# Side-chain recognition in a minibinder against curlin

A phenylalanine on the last strand of curlin from Pararhodobacter marinus lay at the heart of this binding site, two residues short of a terminal tryptophan. Around it were further aromatic side chains, a strand near the N-terminus and a largely nonpolar helix face. The binder was a 92-residue miniprotein.

Target sequence: MIAFPKAALLAAALAMPASLPLASPAEASGGISINIAPSNAREARLLRLGLAAYALHQDIETNGHVTQQGAHNAAGIAQGATDQAIIHQDGTGHTGTVSQTGGHNAYGLFQFGQNTTSHVSQTGGQTGLTVQFGW

Starting binder: DDDEKKFFKEDNFEDLSKRNKKVKKLYEKIMRELDEGGDDKVVVISFPLSNEEKIAALIFALEKHAKGKGQDEKQIEQAVQILFTILEVLIN

Predicted structure:
Amino acid sequence: MIAFPKAALLAAALAMPASLPLASPAEASGGISINIAPSNAREARLLRLGLAAYALHQDIETNGHVTQQGAHNAAGIAQGATDQAIIHQDGTGHTGTVSQTGGHNAYGLFQFGQNTTSHVSQTGGQTGLTVQFGW
Amino acid sequence: DDDEKKFFKEDNFEDLSKRNKKVKKLYEKIMRELDEGGDDKVVVISFPLSNEEKIAALIFALEKHAKGKGQDEKQIEQAVQILFTILEVLIN
Repeated sequence: MIAFPKAALLAAALAMPASLPLASPAEASGGISINIAPSNAREARLLRLGLAAYALHQDIETNGHVTQQGAHNAAGIAQGATDQAIIHQDGTGHTGTVSQTGGHNAYGLFQFGQNTTSHVSQTGGQTGLTVQFGW
Repeated sequence: DDDEKKFFKEDNFEDLSKRNKKVKKLYEKIMRELDEGGDDKVVVISFPLSNEEKIAALIFALEKHAKGKGQDEKQIEQAVQILFTILEVLIN
């Protein structure tokens, strides 16, 4: 449920003065989503460790962390004390949520480009990673 | 361990594909799936402990595909770096 102001949409259209003679601002955009899910408990532990190493590298000290660069990006994390969630949005018009129930979940959501959307739901002991590019 | 990390950090696709036909074959498979999936693609990767070739192929395919779609090069580098940082632990 994202509320984009109409002024933002109009500004995006005006910010493309000579780029696309064909495209309109309301047309569907393309994208790619790389979703990584472990296939067993060992891979889940290793992916969780990799997410923790990334958090350490970024000096992230909280269980849930949102980084937003650019404009009109929306993110939300709903989690418990034993969950880990990282959302990183770089670009314009991204929407990302991570909802964690059941404890001991870990997720990394990384969105780039324009207009990506992801809503992640984990229900206990789950780990995953998504990297998206939208255009 | 250092020799294994060279596999991910200093090779480009051309050199790696010459040395490792398994990486080339996996890369080509991933690229076909990306090309066939239209605008929205989802790649789900299982991580067997010894399958560094799948990880390398995935990262190079992401880089190539995003460049082919005209994505910002700084964002592509950041995404590749994020994947290397998170997934590197799987080879150690």

All structures and changes in binding described here were predicted by computation, and none was measured.

At the outset, the binder's strand 1 ran alongside the target strand containing S33. Its helix 4 covered target I32, I34 and F133, while helix 5 stretched from target F133 and F112 to Y54 and L46.

1. F to V at position 47 with L to A at position 49, versus the starting design: predicted binding was much stronger. Binder F47, in strand 1, and L49, in the following loop, had only grazed the target. V47 formed backbone hydrogen bonds with target N35 and A37 and packed against I36, while A49 also bonded to the A37 backbone. The smaller side chains probably let the strands pair further along, helped by valine's preference for strands. Both substitutions were carried forward.

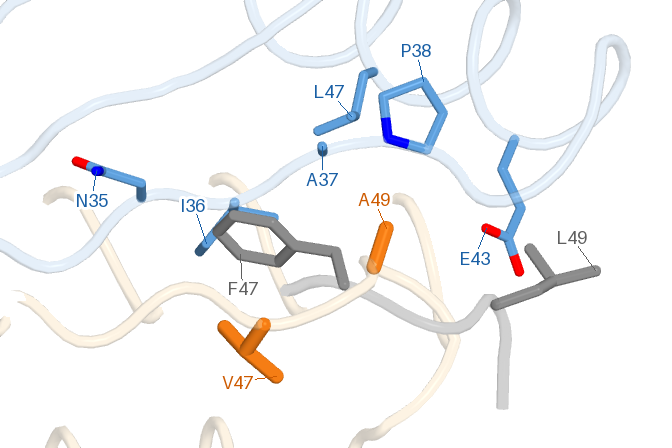
F to V at position 47 and L to A at position 49 near target N35, I36, A37 and E43, with the old binder laid onto the new pose, old side chains gray, new ones orange and target residues blue. Throughout, dashed lines are the polar contacts of just the one model drawn; only those that persist from model to model count as bonds in the text.

2. For D to L at position 40 and V to L at position 89, the model gave greatly impaired binding. Binder L40 rested on target A28, which the loop's aspartate had only brushed. In helix 5, L89 kept target L46 but exchanged G50 for L49. Binder V47, Q71 and I82 each lost packing, so the added nonpolar bulk may have unsettled the wider fit.

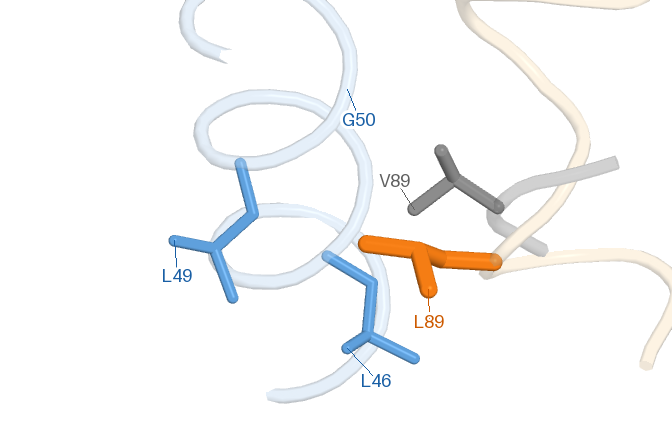
V to L at position 89, beside target L46, L49 and G50.

3. Swapped into the best design so far, H to Y at position 65 and L to G at position 83 were predicted to weaken binding sharply. Binder H65, in helix 4, had lain against target W135, and L83, in helix 5, against V131. The variant could not be placed reliably on the target. Glycine removes a nonpolar side chain and tends to destabilize helices, a plausible cause, although the tyrosine may have contributed.

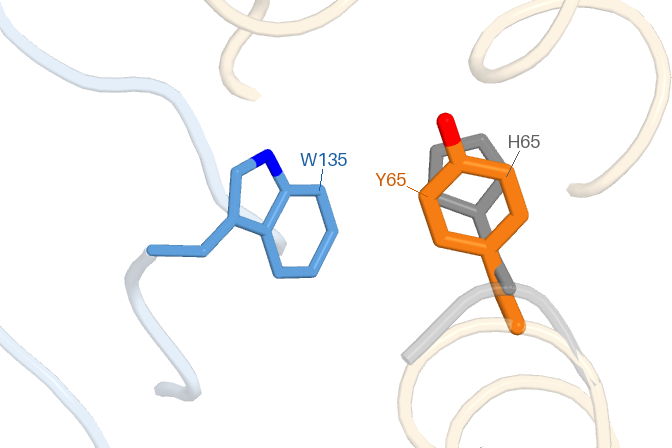
H to Y at position 65, beside target W135.

4. L to F at position 62 with D to T at position 72, versus the best design so far: much weaker predicted binding. In helix 4, binder F62 kept the leucine's contacts with target I34 and F133 and added I32. Loop residue 72 lost its faint touch on F133. The larger ring may have displaced its neighbors, since binder V47, Q71 and Q75 all gave up packing contacts.

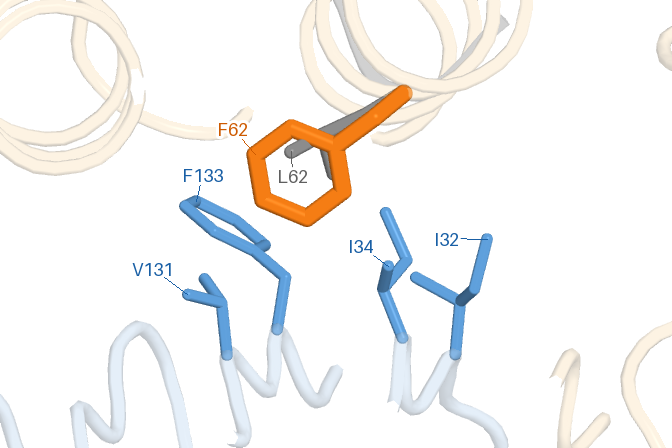
L to F at position 62, among target I32, I34, V131 and F133.

5. The model's result for L to A at position 58 and Q to Y at position 75 was severely impaired binding. Binder A58, in helix 4, still touched target I34. At the start of helix 5, Q75 had hydrogen-bonded to target D90 and the G113 backbone, whereas tyrosine packed there without either bond. Strand pairing with target N35 was also lost, suggesting that the disturbance had spread.

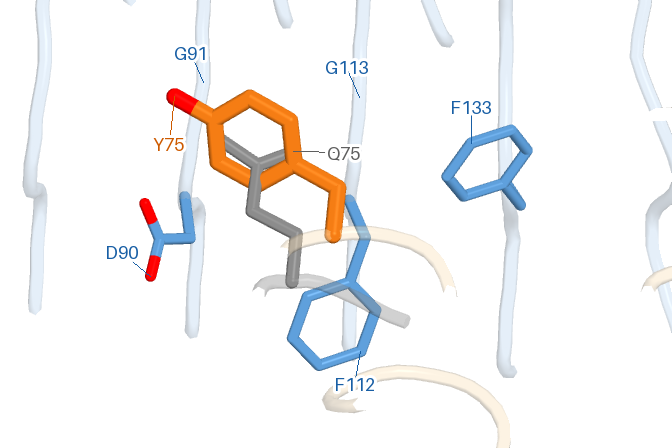
Q to Y at position 75, near target D90, G91, F112, G113 and F133.

6. Introducing L to A at position 58 and A to V at position 79 greatly reduced predicted binding. Binder A58 again touched target I34. A79, in helix 5, had nestled against both target F112 and F133, but valine reached only F112, and binder V47 lost its hold on target N35 through A37. A branched side chain may have been too large between the rings, though the shortened residue 58 could equally have been responsible.

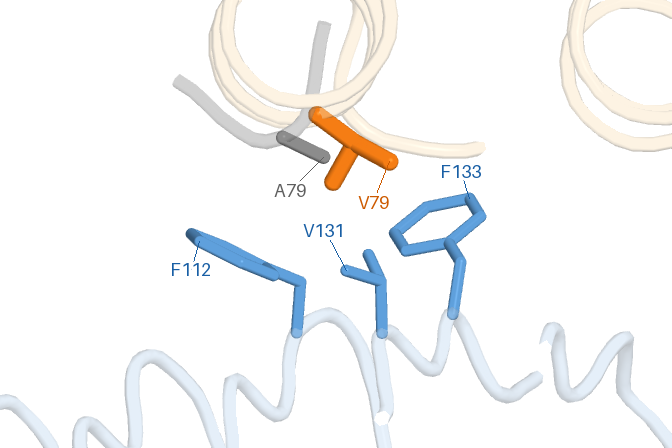
A to V at position 79, near target F112, V131 and F133.

7. I to Q at position 45 with S to N at position 50, versus the best design so far: about equivalent in prediction. Binder residue 45, in strand 1, kept its backbone bonds to target S33 and N35, which need no particular side chain. In the loop, N50 bonded to target S39 and packed on E43, both scarcely reached by serine. These additions brought no evident gain, and neither substitution was kept.

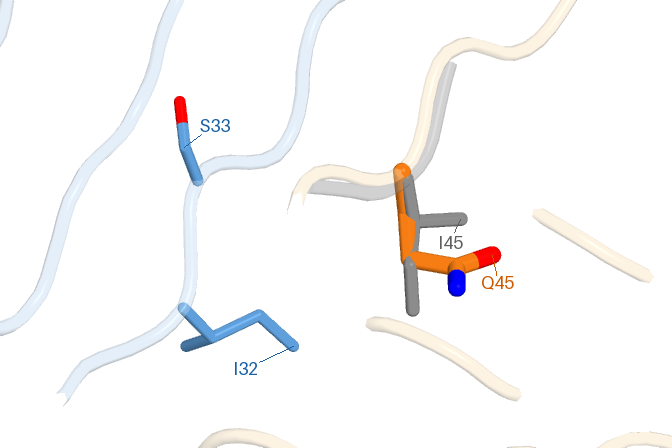
I to Q at position 45, beside target I32 and S33.

8. For H to F at position 65 and Q to L at position 71, the model indicated impaired binding. Binder F65 packed on target W135 as histidine had, and L71, in the loop before helix 5, retained the glutamine's contacts with F133 and W135. Binder L62 lost target I34. Greasier side chains at this aromatic edge apparently offered no advantage, though the contacts explained little of the decline.

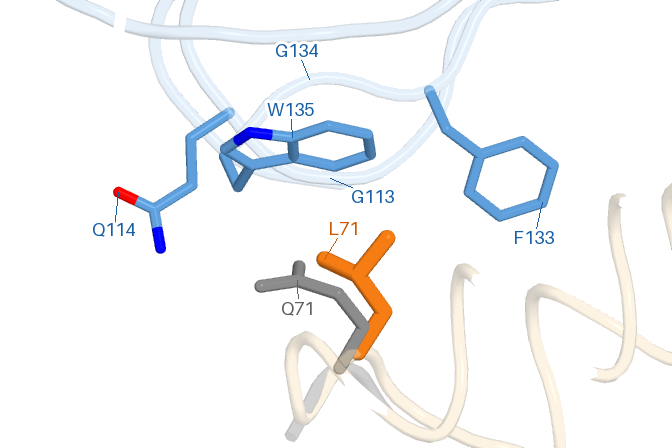
Q to L at position 71, near target Q114, F133 and W135.

9. Placed in the best design so far, K to L at position 41 and L to Y at position 58 were predicted to weaken binding greatly. Binder loop residue 41 kept its backbone bond to target G31. Y58, however, hardly reached target I34, on which leucine had packed, and the bond from binder Q75 to target D90 disappeared. Like the alanine variants, this suggested that position 58 needed a particular size and shape.

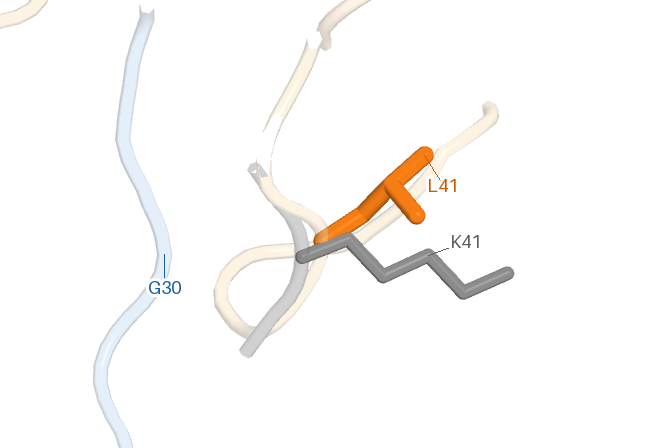
K to L at position 41, beside target G30.

10. D to T at position 39 with A to E at position 79, versus the best design so far: far weaker predicted binding. Binder D39, in a loop, had made a backbone bond with target G30, and A79 had packed on F112 and F133. No dependable bound structure emerged. Forcing a larger, charged side chain between two aromatic rings was a likely difficulty, but it was not tested alone.

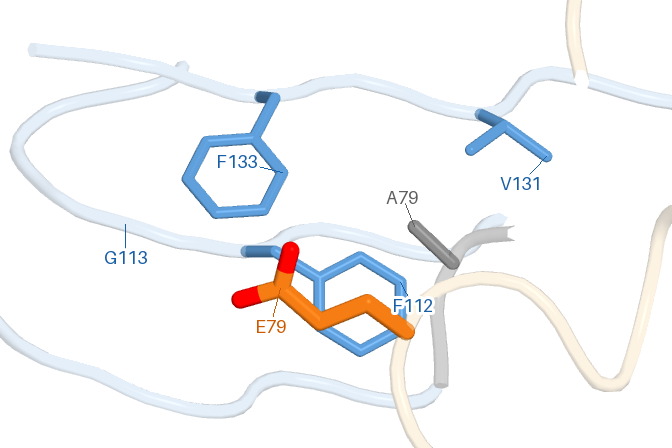
A to E at position 79, with the variant laid onto the earlier design's pose near target F112, V131 and F133.

11. The model returned greatly impaired binding for F to D at position 7 and I to L at position 45. Binder residue 7, in helix 1, made no lasting target contact in either form. L45 kept the backbone bonds to target S33 and N35 and added packing on I32. The interface did not explain the loss, and replacing phenylalanine with a charge may instead have disturbed the binder's own fold.

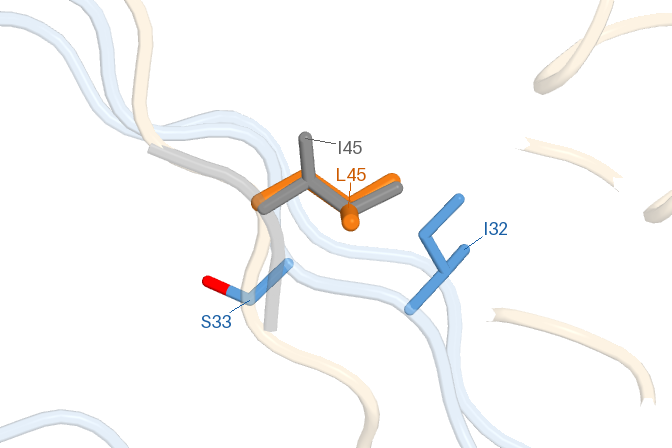
I to L at position 45, beside target I32 and S33.

12. Swapped in together, L to P at position 34 and L to I at position 58 sharply lowered predicted binding. Binder L34, in helix 3, had packed on target I32, and binder L58 on target I34. The variant's position on the target was left uncertain. Proline lacks the amide hydrogen used in helical bonding, and isoleucine branches close to the backbone, so either could have distorted these helices.

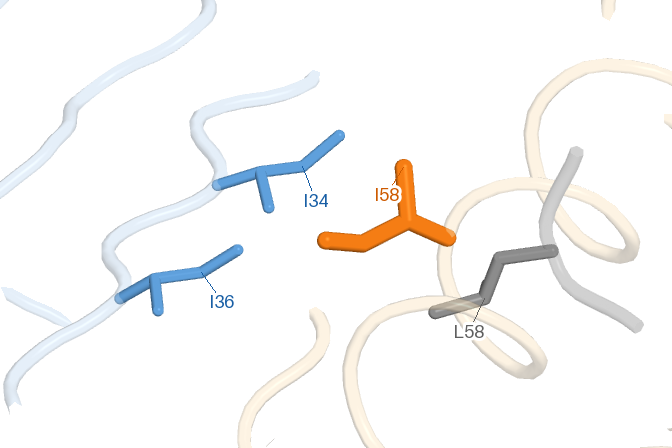
L to I at position 58, beside target I34 and I36.

13. Q to E at position 78 with T to F at position 85, versus the best design so far: stronger predicted binding. Both lay in binder helix 5. T85 had made no persistent contact, whereas F85 spread over target A53, Y54 and H57. E78 kept the packing on target F112 and gained a hydrogen bond to H88, although it approached the like charge of D90, to which binder Q75 no longer bonded. The new aromatic packing and the H88 bond probably outweighed these costs, and both substitutions were carried forward.

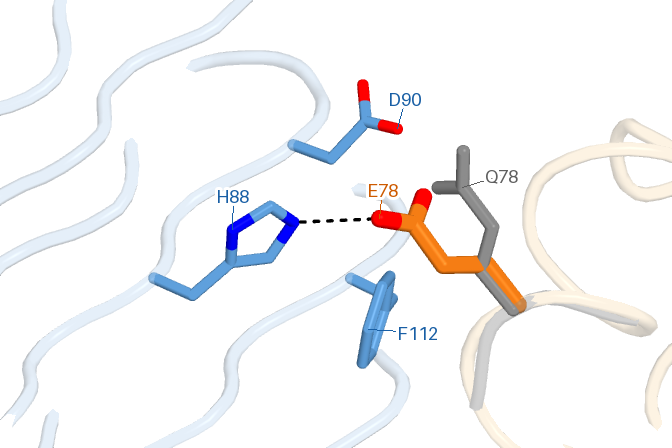
Q to E at position 78, near target H88, D90 and F112.

14. For Q to D at position 75 and I to P at position 82, the model gave greatly impaired binding. Binder D75 lost the glutamine's bond to the target G113 backbone and set a negative charge beside target D90, already close to binder E78. In mid-helix, P82 kept target Y54 and F110 but exchanged F112 for V131. Either charge repulsion or helix strain could have accounted for the result.

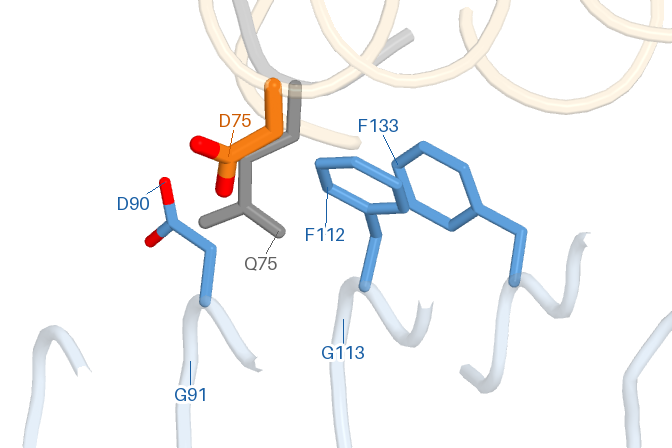
Q to D at position 75, near target D90, G113 and F133.

15. Introduced into the best design so far, I to P at position 82 and L to V at position 90 left predicted binding about unchanged. Binder P82 again packed on target Y54, F110 and V131. At the helix end, V90 only skimmed target L46, where leucine had covered E43, L46 and L47. New contacts, including binder L83 on target I34, may have compensated. This tolerance of proline pointed to D75 as the likelier problem in variant 14. Neither substitution was kept.

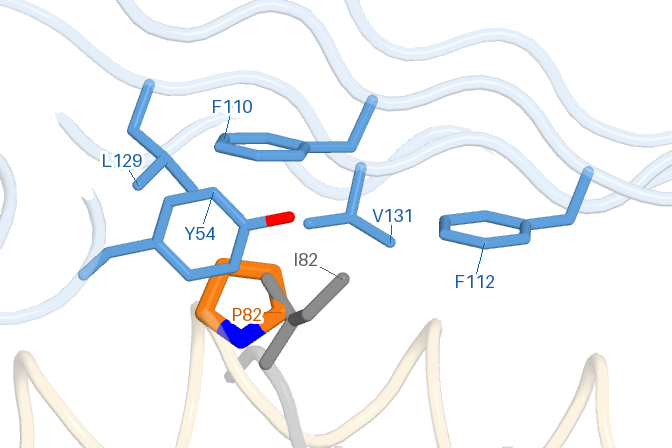
I to P at position 82, among target Y54, F110, F112 and V131.

16. D to S at position 39 with V to Y at position 43, versus the best design so far: much weaker in prediction. Binder S39 preserved the backbone bond to target G30, and Y43, in strand 1, preserved those to G31 and S33. Nearby, binder V42 lost target I32 and binder L34 lost W135. With the pairing at both positions intact, the contacts gave no clear reason for so large a drop.

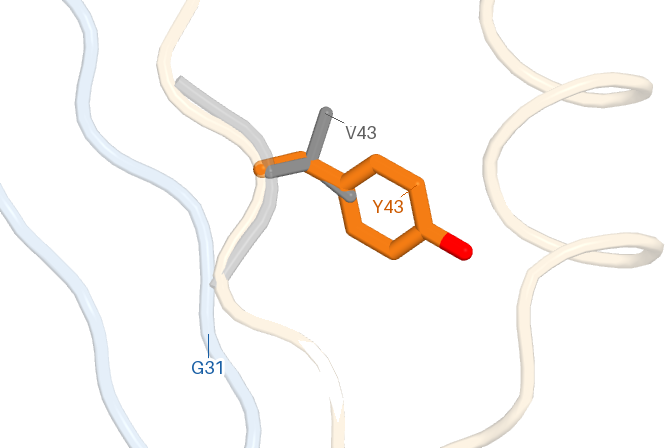
V to Y at position 43, beside target G31.

17. The model's result for D to Y at position 72 and A to K at position 79 was severely impaired binding. Binder Y72 found no stable partner. K79 still lay against target F112 and F133, but binder A66 lost F133 and Q71 lost a hydrogen bond to target Q114. As with valine and glutamate, a side chain larger than alanine seemed poorly accommodated.

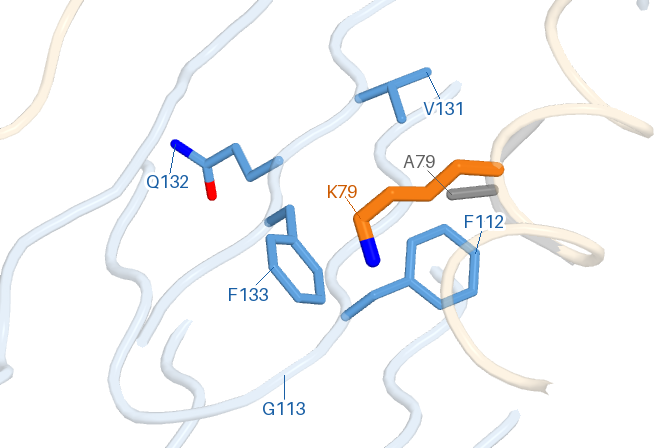
A to K at position 79, near target F112, V131 and F133.

18. Swapped into the best design so far, S to D at position 46 and Q to L at position 75 greatly weakened predicted binding. In strand 1, binder D46 lost the serine's slight contact with target N35, and binder I45 and V47 lost their backbone bonds to it. L75 packed on target D90 and F133 but could not bond to G113. Aspartate's poor fit to strands and the missing glutamine amide may both have mattered.

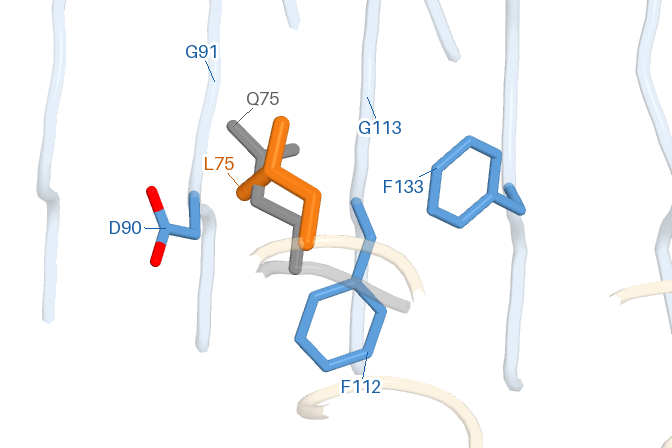
Q to L at position 75, near target D90, G113 and F133.

The best design overall was variant 13, predicted to bind far more strongly than the starting design. It carried F to V at position 47, L to A at position 49, Q to E at position 78 and T to F at position 85.

Final binder: DDDEKKFFKEDNFEDLSKRNKKVKKLYEKIMRELDEGGDDKVVVISVPASNEEKIAALIFALEKHAKGKGQDEKQIEEAVQILFFILEVLIN

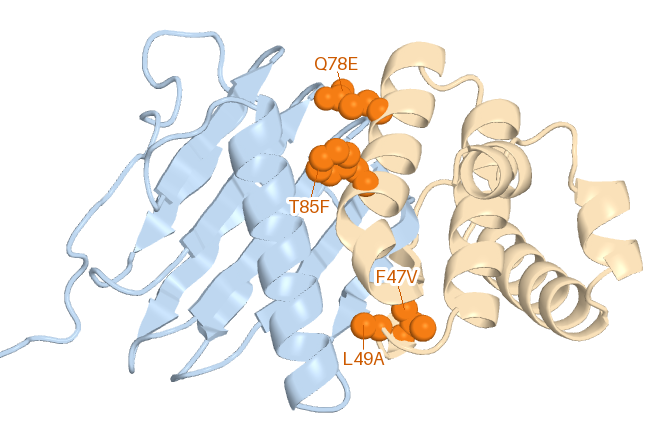
The final complex, with the target pale blue, the binder pale orange and side chains that differ from the start shown as orange spheres.

The predictions favored a binder that paired its backbone with target G30 through A37, with compact valine and alanine at binder positions 47 and 49. Beside that strand, they favored leucines at binder positions 34, 58 and 62 against target I32, I34 and F133, with H65 and Q71 retained at target W135.

Along binder helix 5, the preferred pattern was glutamine at 75 for the target G113 backbone, glutamate at 78 near H88, alanine at 79 between F112 and F133, and phenylalanine at 85 against A53, Y54 and H57. Nonpolar residues at binder positions 82, 83, 86, 87 and 89 covered the remaining patch, including target L46, F110, L129 and V131. Binder positions 45, 50, 82 and 90 allowed some variation.

Because substitutions came in pairs, individual preferences remained inferences. The predictions most consistently disfavored enlarging binder A79, replacing Q75 or L58, and changes that shortened the strand pairing. Extra nonpolar contact alone did not ensure better predicted binding.